The target is a short chain dehydrogenase family protein from Mycobacterium.

Target sequence: MNNAAIPKRRAVTALKPDDVEEVMRVNFFAPMRMTLALLPRMLARRSGIVVNVSSVGGRLGITHEAAYCASKFALCGWSEAMAVDLAGTGVSVKLVQPGPVDTEIWDRPDNDEPLYRGPKVGADLVAEGIVAAIGSDRFEHYLPEVMALKDVVDAKNADLDAFIAGAAAMTWQ

Starting binder: GKELEAMEKMLEFFDEFEEKSKGLTKEETKKLLVKTLKKMFKYFAKNSDDFFDIEDFLDSLQVILPFDPFGR

Here is the predicted structure of the unmutated complex.
Amino acid sequence: MNNAAIPKRRAVTALKPDDVEEVMRVNFFAPMRMTLALLPRMLARRSGIVVNVSSVGGRLGITHEAAYCASKFALCGWSEAMAVDLAGTGVSVKLVQPGPVDTEIWDRPDNDEPLYRGPKVGADLVAEGIVAAIGSDRFEHYLPEVMALKDVVDAKNADLDAFIAGAAAMTWQ
Amino acid sequence: GKELEAMEKMLEFFDEFEEKSKGLTKEETKKLLVKTLKKMFKYFAKNSDDFFDIEDFLDSLQVILPFDPFGR
């Protein structure tokens, strides 16, 4: 069975509930289920590393990505709570936040075009970022550093109304 | 189900990595782990009903290692 198109980019005015549920299934419920299945084994060993790959869209809202951002925000909150619960157990949690990833091939007919036109994150960068996160004591890792994505998230959190207004204005450029 | 099959296959990749990493330096271990992850990404992107290619898979990626690959 070929993949059904999953609309990751769709204006909220055109979203269908079933598509939102499918985005949540793939991006949040599936990794949650795998984690819970392996966790008892890792706890018994007092060793293990869970690396969840979310997105900058898990820390800020992106126009035409409401369902995607919801799923990635859920994964971020889940990952933070896990890290707290697992402290001292020997099992660690890492959160990796890539910038835009090129997912263009078969899902274009059912997706709005992405508004981002700069560099995109590929398999090499993600693999290297995961290895760096595994070797680090830090919980959260933004990729790539040159995009300064953490600074963007910090600025959004400092004034959410200004962020929303600015993002809305950029949608028409 | 699908999660169990994916879990078992991911564990196979990391079992192979663990065996091949014996005696490697930290830098060699990092390179081998990157290589292992890329092989795993290609496998799941090709063999999962949920994804059409590797870039689509990366957007939904999770990695669980049941051990510390750097021996900490």
């Amino acid at each position: 069975m070929n993949n059904a198109a999953i609309p990751k980019r769709r204006a909220v005015t055109a979203l269908k509930p079933d598509d939102v549920e499918e985005v949540m299934r793939v991006n949040f419920f599936a990794p949650m289920r795998m984690t819970l299945a392996l966790l008892p084994r890792m706890l018994a060993r007092r060793s293990g590393i869970v690396v969840n790959v979310s997105s900058v869209g898990g820390r800020l809202g992106i126009t035409h990505e409401a369902a995607y951002c919801a799923s990635k925000f859920a994964l971020c909150g889940w990952s933070e709570a896990m890290a707290v619960d697992l402290a001292g157990t020997g099992v660690s949690v890492k959160l990796v936040q890539p910038g835009p990833v090129d997912t263009e091939i078969w899902d274009r007919p059912d997706n709005d075009e992405p508004l981002y036109r700069g560099p995109k994150v590929g398999a090499d960068l993600v693999a290297e970022g995961i290895v760096a996160a595994i070797g680090s004591d830090r919980f959260e890792h933004y990729l790539p550093e040159v995009m300064a994505l953490k600074d963007v998230v910090d600025a959004k959190n400092a004034d959410l109304d200004a962020f929303i207004a600015g993002a809305a204005a950029m949608t028409w450029q | 189900g699908k999660e169990l099959e994916a879990m078992e296959k991911m564990l196979e990749f990391f079992d192979e990595f663990e065996e091949k990493s014996k005696g490697l330096t930290k830098e060699e271990t990092k390179k081998l782990l990157v290589k292992t992850l890329k092989k795993m990404f290609k496998y799941f992107a090709k063999n999962s009903d949920d994804f059409f290619d590797i870039e689509d898979f990366l957007d939904s990626l999770q990695v669980i290692l049941p051990f510390d690959p750097f021996g900490r």

All structures here are computed, and so is every judgment of whether a change strengthens, weakens or maintains binding; nothing was measured.

## What does D49Q+P66E do?

This mutant is predicted to bind more weakly. Binder loop position 49 makes no lasting contact either way. E66 keeps the proline's backbone hydrogen bond to target R45, adds a salt bridge to target R41 and packs against target M42. However, the binder's first helix rearranges its contacts, and its L58 leaves target A123. The proline's rigidity, just past the binder's strand, may be worth more than the new charge pair.

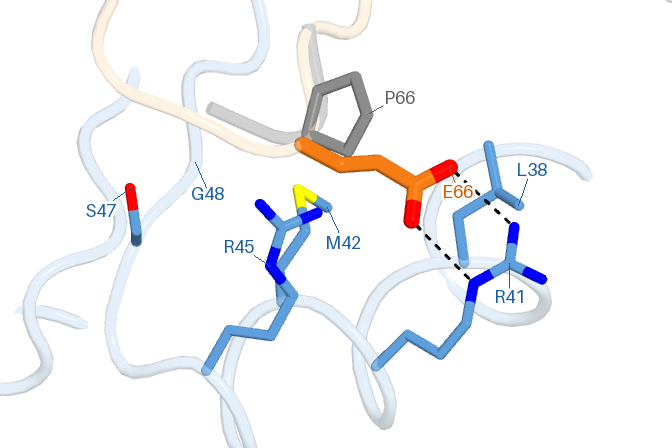
P66E near target R41, M42 and R45, with the old side chain in gray, the new one in orange and target residues in blue. Throughout, dashed lines are the polar contacts of just the one model drawn; the text follows the consensus of the predictions, so the two can differ.

## How does D50E+D56K+Q62A+L65I fare?

The calculation sees little difference, so the starting binder remains the working design. E50 gains a salt bridge to target R25, while K56 trades one with target K8 for a hydrogen bond to the target's A4 backbone. A62 still rests on target P31 but gives up the glutamine's hydrogen bonds to target P31, T35 and N52. In the strand, I65 preserves the backbone pairing with target I49. Gains and losses may cancel.

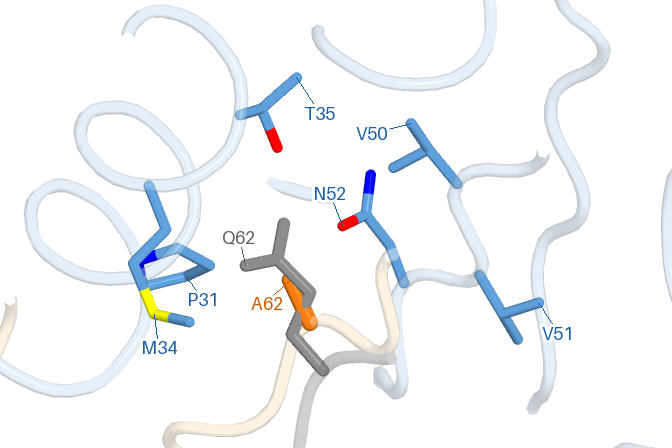
Q62A beside target P31, T35 and N52.

## What happens with L37I+D56R?

Predicted binding is about the same, and neither substitution is kept. In the second helix, I37 covers target A127 and I130 as leucine did, a natural fit for another greasy side chain of equal size. In the third helix, R56 loses the salt bridge to target K8 and instead lies against target N3 and I6, hydrogen bonding to the N3 backbone. Position 56 has now taken two positive residues without an obvious net cost.

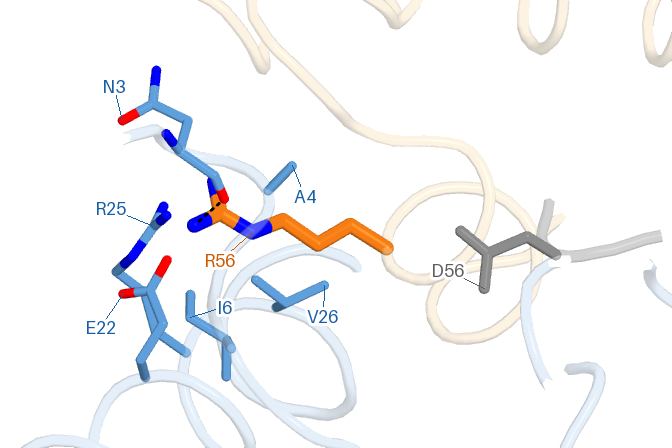
D56R near target N3, A4 and I6, with the old binder superimposed on the new pose.

## Does F52I+F67I change anything?

The modelled interface deteriorates. Both phenylalanines sit in binder loops and only graze the target, F52 at N3 and F67 around S47 to I49. The isoleucines do no more. Farther away, binder M7 and M10 lose their packing on target L38 and M34. The local contacts explain little, though the rings might help hold the binder in shape.

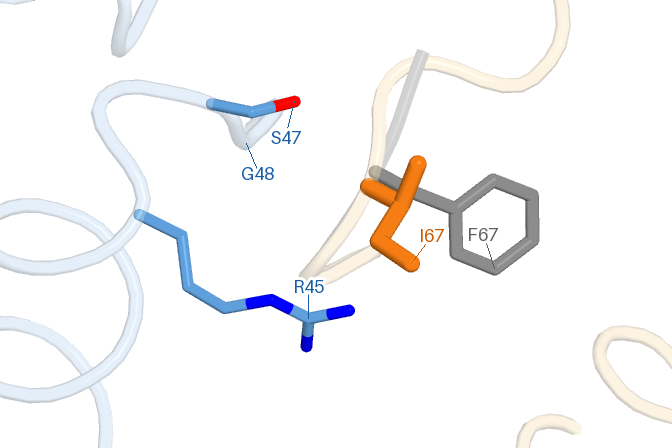
F67I beside target R45, S47 and G48.

## What about E3N+V34P?

The calculation strongly disfavors this pair. Position 3, in the first helix, only brushes the target before and after. Binder V34 packed against target E128 and V131; proline retains only V131, and nearby binder K30 loses its own contact with that residue. Proline cannot donate a backbone hydrogen bond, so distortion of the second helix is a plausible cause.

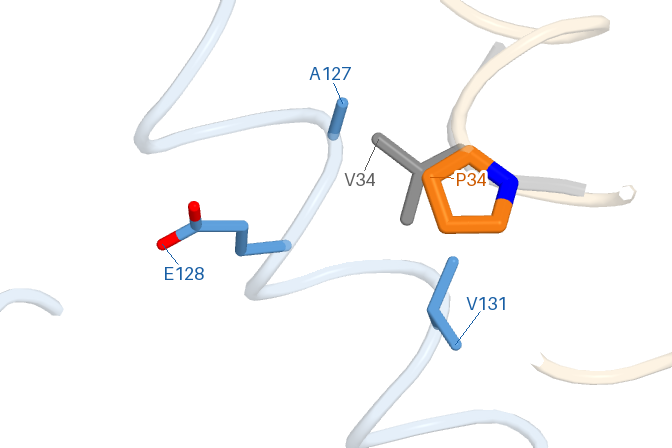
V34P facing target A127, E128 and V131.

## Where does M10E+V34G+L61F+L65H lead?

It leads to much weaker predicted binding. E10 abandons the methionine's packing on target M34, and G34 has no side chain to fill the space by target V131. F61 reaches target I130 but loses both packing and backbone pairing with target V53. H65 still pairs with target I49, although it puts a polar ring in a greasy neighborhood. Lost hydrophobic contact is a likely theme, with no single substitution isolated.

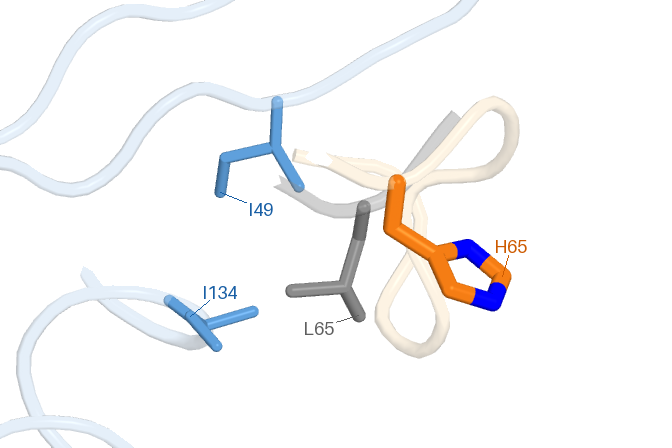
L65H next to target I49 and I134.

## What comes of L37E+F41E+D59F+D68N?

This mutant is heavily disfavored, and the model cannot place it reliably on the target. Only the old contacts can be read. Binder L37 and F41 covered target A127, with L37 also on I130, and charged glutamates should suit that nonpolar patch poorly. Binder D59 linked target K8, Y68 and K72, while D68 made a backbone hydrogen bond to target S47. Several anchors may have gone at once.

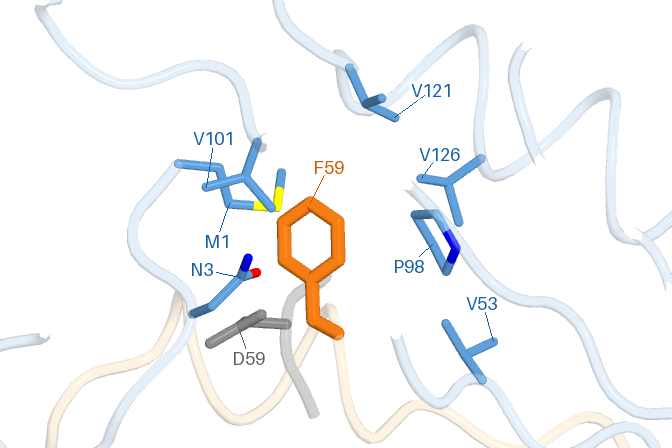
D59F in an uncertain pose, drawn with target residues including V53, V101 and V126.

## How does D50E+L65I perform?

It is predicted to bind more tightly and becomes the working design. E50, in a loop, has no persistent target contact here. I65 keeps the backbone pairing with target I49, and binder P69 now packs on that residue too. The contacts give no clear explanation, but isoleucine branches close to the backbone and generally suits strands. Both substitutions appeared earlier with D56K+Q62A, which suggests that those two together offset the benefit.

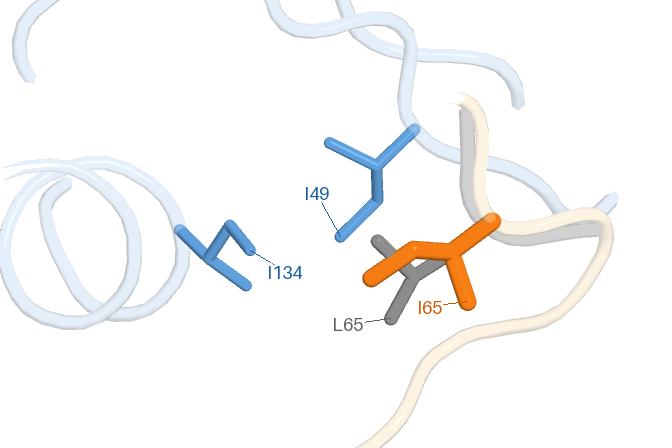
L65I alongside target I49 and I134.

## What is the effect of D49R+E50P+L61F+I64S?

The modelled interface deteriorates sharply. Loop positions 49 and 50 remain almost out of contact, and F61 this time keeps target V53 while adding I130. The conspicuous loss is in the strand. Binder I64 nestled among target M34, T35, L38, M42 and V50, whereas small, polar serine hardly reaches the target. Emptying that largely hydrophobic pocket is the likeliest cause, though the other substitutions may contribute.

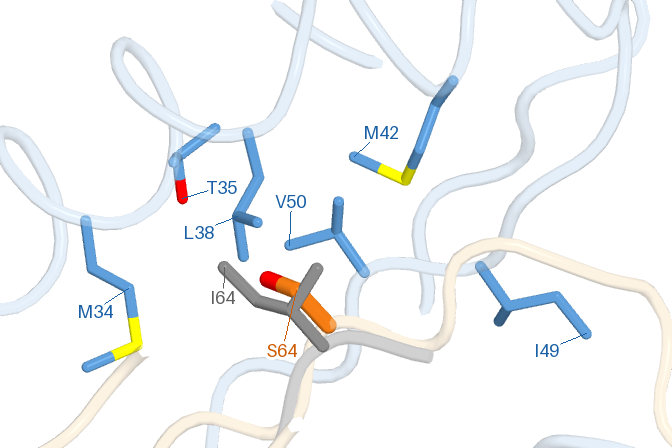
I64S among target M34, T35, L38, M42 and V50.

## Does M7F+R72K matter?

Predicted binding weakens. In the first helix, F7 packs on target M34 and L38 just as methionine did. At the binder's C-terminus, R72 hydrogen bonded to the backbone of target I134, and lysine finds no stable partner. Either the loss of that tether or the stiffer, bulkier ring could be responsible.

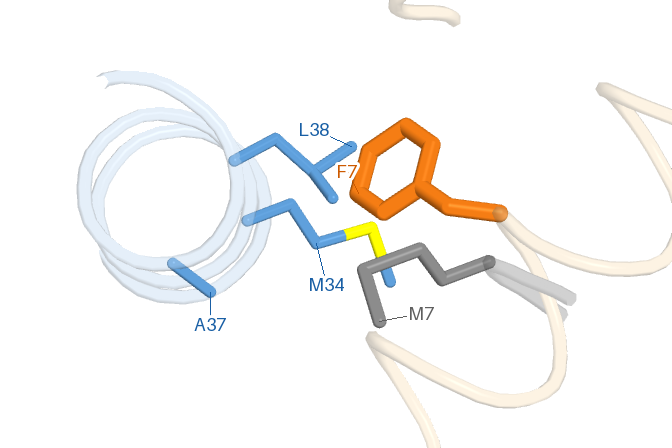
M7F against target M34, A37 and L38.

## How does E3Q+F52W+D59L+F67H turn out?

The calculation disfavors it by a wide margin. Q3 swaps a salt bridge with target R25 for contacts with target A30 and M34, while W52 and H67 stay peripheral. L59, in the third helix, keeps the packing on target Y68 and the backbone hydrogen bond to target K72. It cannot reproduce the aspartate's salt bridge to target K8 or its hydrogen bond to Y68. This lysine-flanked site probably prefers an acid.

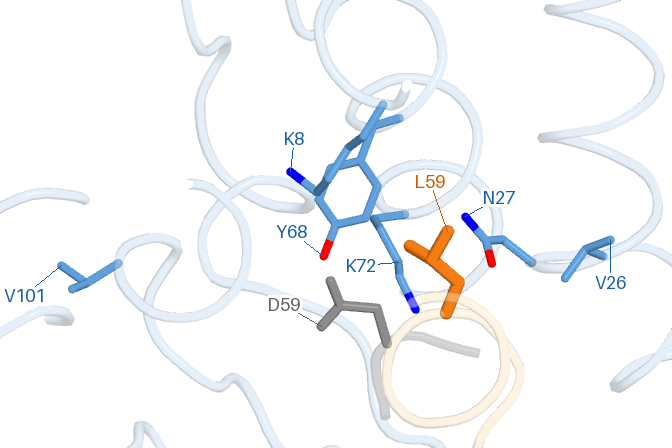
D59L near target K8, Y68 and K72.

## What follows from L33V+A45Y?

This mutant is expected to bind far more weakly. Both substitutions lie in the second helix, where V33 still meets target V131 and Y45 only skims target P119. Binder V34 loses target E128, and P69 loses target I49. These modest changes hardly account for the drop. Valine's poorer fit to helices, or crowding by tyrosine, might disturb the fold.

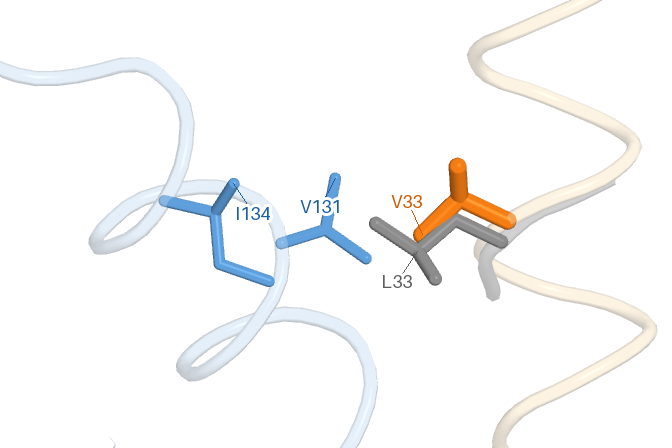
L33V beside target V131 and I134.

## What does M7L+S60Q+Q62A+V63I bring?

The modelled interface improves, and all four substitutions join the working design. L7 maintains the packing on target M34 and L38. Q60 reaches target V26, which serine only brushed. A62 again sheds the glutamine's hydrogen bonds while staying on target P31, and I63 preserves the strand pairing with target V51.

Elsewhere, binder E3 and M10 pack on target M34, while L61 lets go of target V53. Better overall packing may outweigh the lost hydrogen bonds, but no one substitution can be credited.

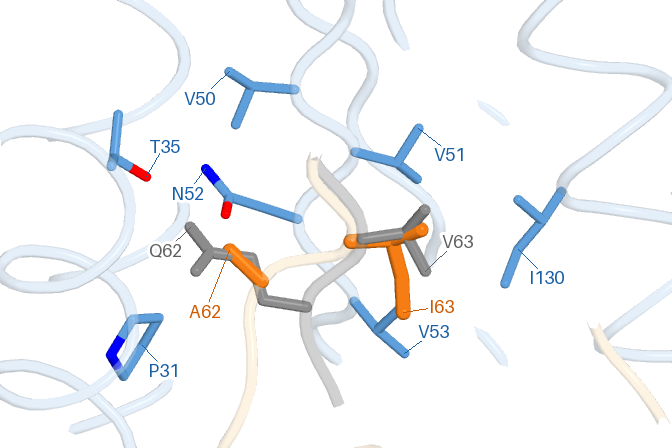
Q62A and V63I near target P31, T35, V51 and N52.

## How about M10Q+K38R+F41Y+L61I?

Here the prediction is weaker binding. R38 keeps the salt bridge to target D124 and adds one to target E128. Y41 still packs on target A127, and I61, like the leucine it replaces, on target M34. But Q10 loses target M34, echoing the earlier glutamate, and binder D56 loses a salt bridge to target R108. Position 10 may need a nonpolar side chain.

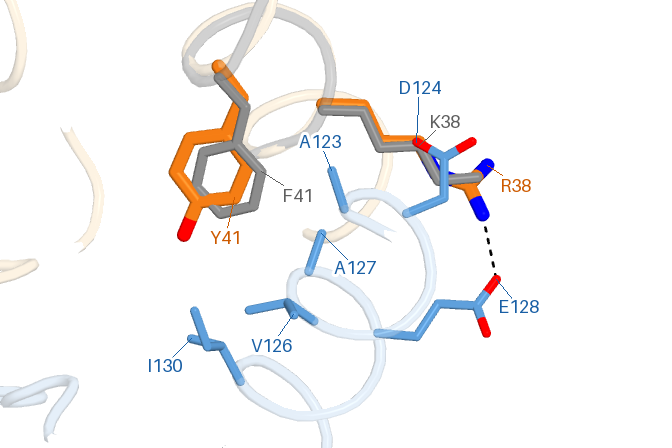
K38R and F41Y facing target D124, A127 and E128.

## Does D53T+I54L make a difference?

Predicted binding is essentially unchanged, and the working design stays as it is. In the loop before the third helix, T53 gives up the aspartate's contact with target I105. Just inside that helix, L54 packs against target V101, W106 and A123, where isoleucine made only glancing contact. Extra packing evidently does not guarantee a better prediction.

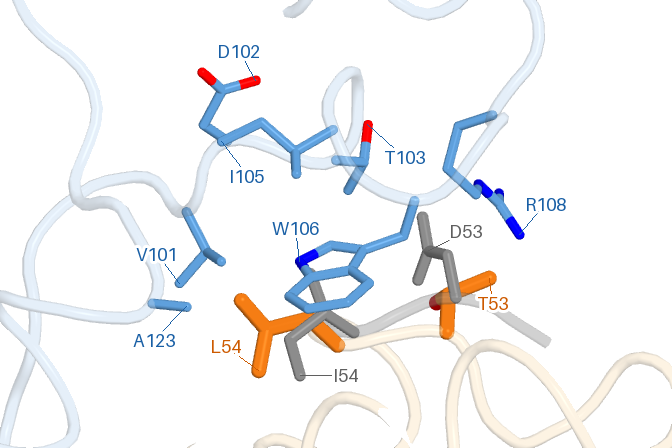
I54L and D53T near target V101, I105, W106 and A123.

## What results from V34S+I63L+D68A+P69H?

The modelled interface becomes much worse. S34 hydrogen bonds to target E128 but no longer packs on it or on V131. L63 keeps its strand pairing and adds packing on target V51 and I130. In the binder's tail, A68 loses the backbone hydrogen bond to target S47, and H69 loses the proline's packing on target I49 and I134. Loosening both helix and tail probably outweighs the gains.

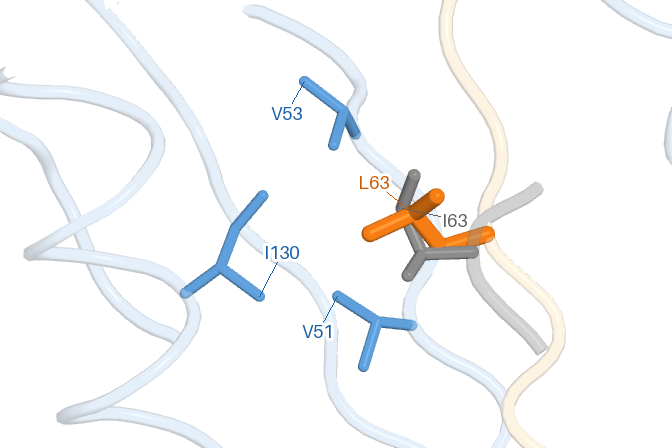
I63L beside target V51, V53 and I130.

## What does this target want?

The best design carries M7L+D50E+S60Q+Q62A+V63I+L65I. It is strongly favored over the starting binder, and its interface is predicted with confidence.

Final binder: GKELEALEKMLEFFDEFEEKSKGLTKEETKKLLVKTLKKMFKYFAKNSDEFFDIEDFLDQLAIIIPFDPFGR

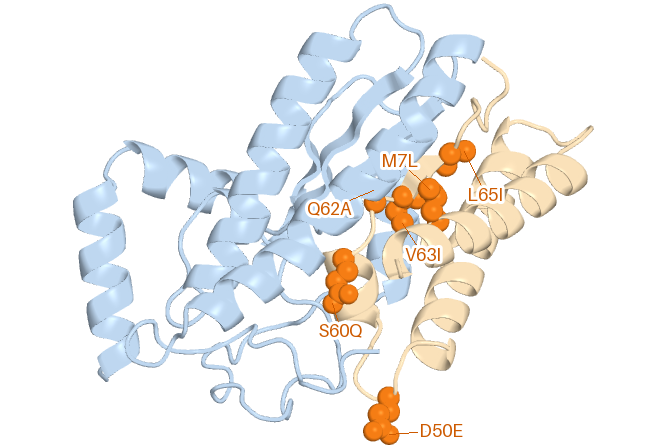
The final complex, with the target in pale blue, the binder in pale orange and substituted side chains as orange spheres.

The predictions favor a binder strand that pairs with target I49 and V51. Isoleucines suit positions 63 and 65, and between them I64 fills the pocket around target L38, M42 and V50. Alanine suffices at 62.

Two binder helices supply further nonpolar contact. L7, M10 and L11 cover target M34 and L38, while L33, V34, L37 and F41 cover target A127, I130 and V131. In the tail, P69 and F70 pack on target I134, and R72 hydrogen bonds to its backbone. Among charged residues, the predictions favor keeping binder D59 by target K8, Y68 and K72, whereas position 56 appears tolerant.

Since the substitutions came in groups, the cautions are inferences. The calculation disfavors mutants with polar residues at binder positions 10, 37, 41 or 64, with proline, glycine or serine at 34, or with a hydrophobic residue at 59. The same goes for replacing the loop phenylalanines at 52 and 67 or the prolines at 66 and 69. Extra salt bridges at the rim do not appear to make up for losses in the packed center.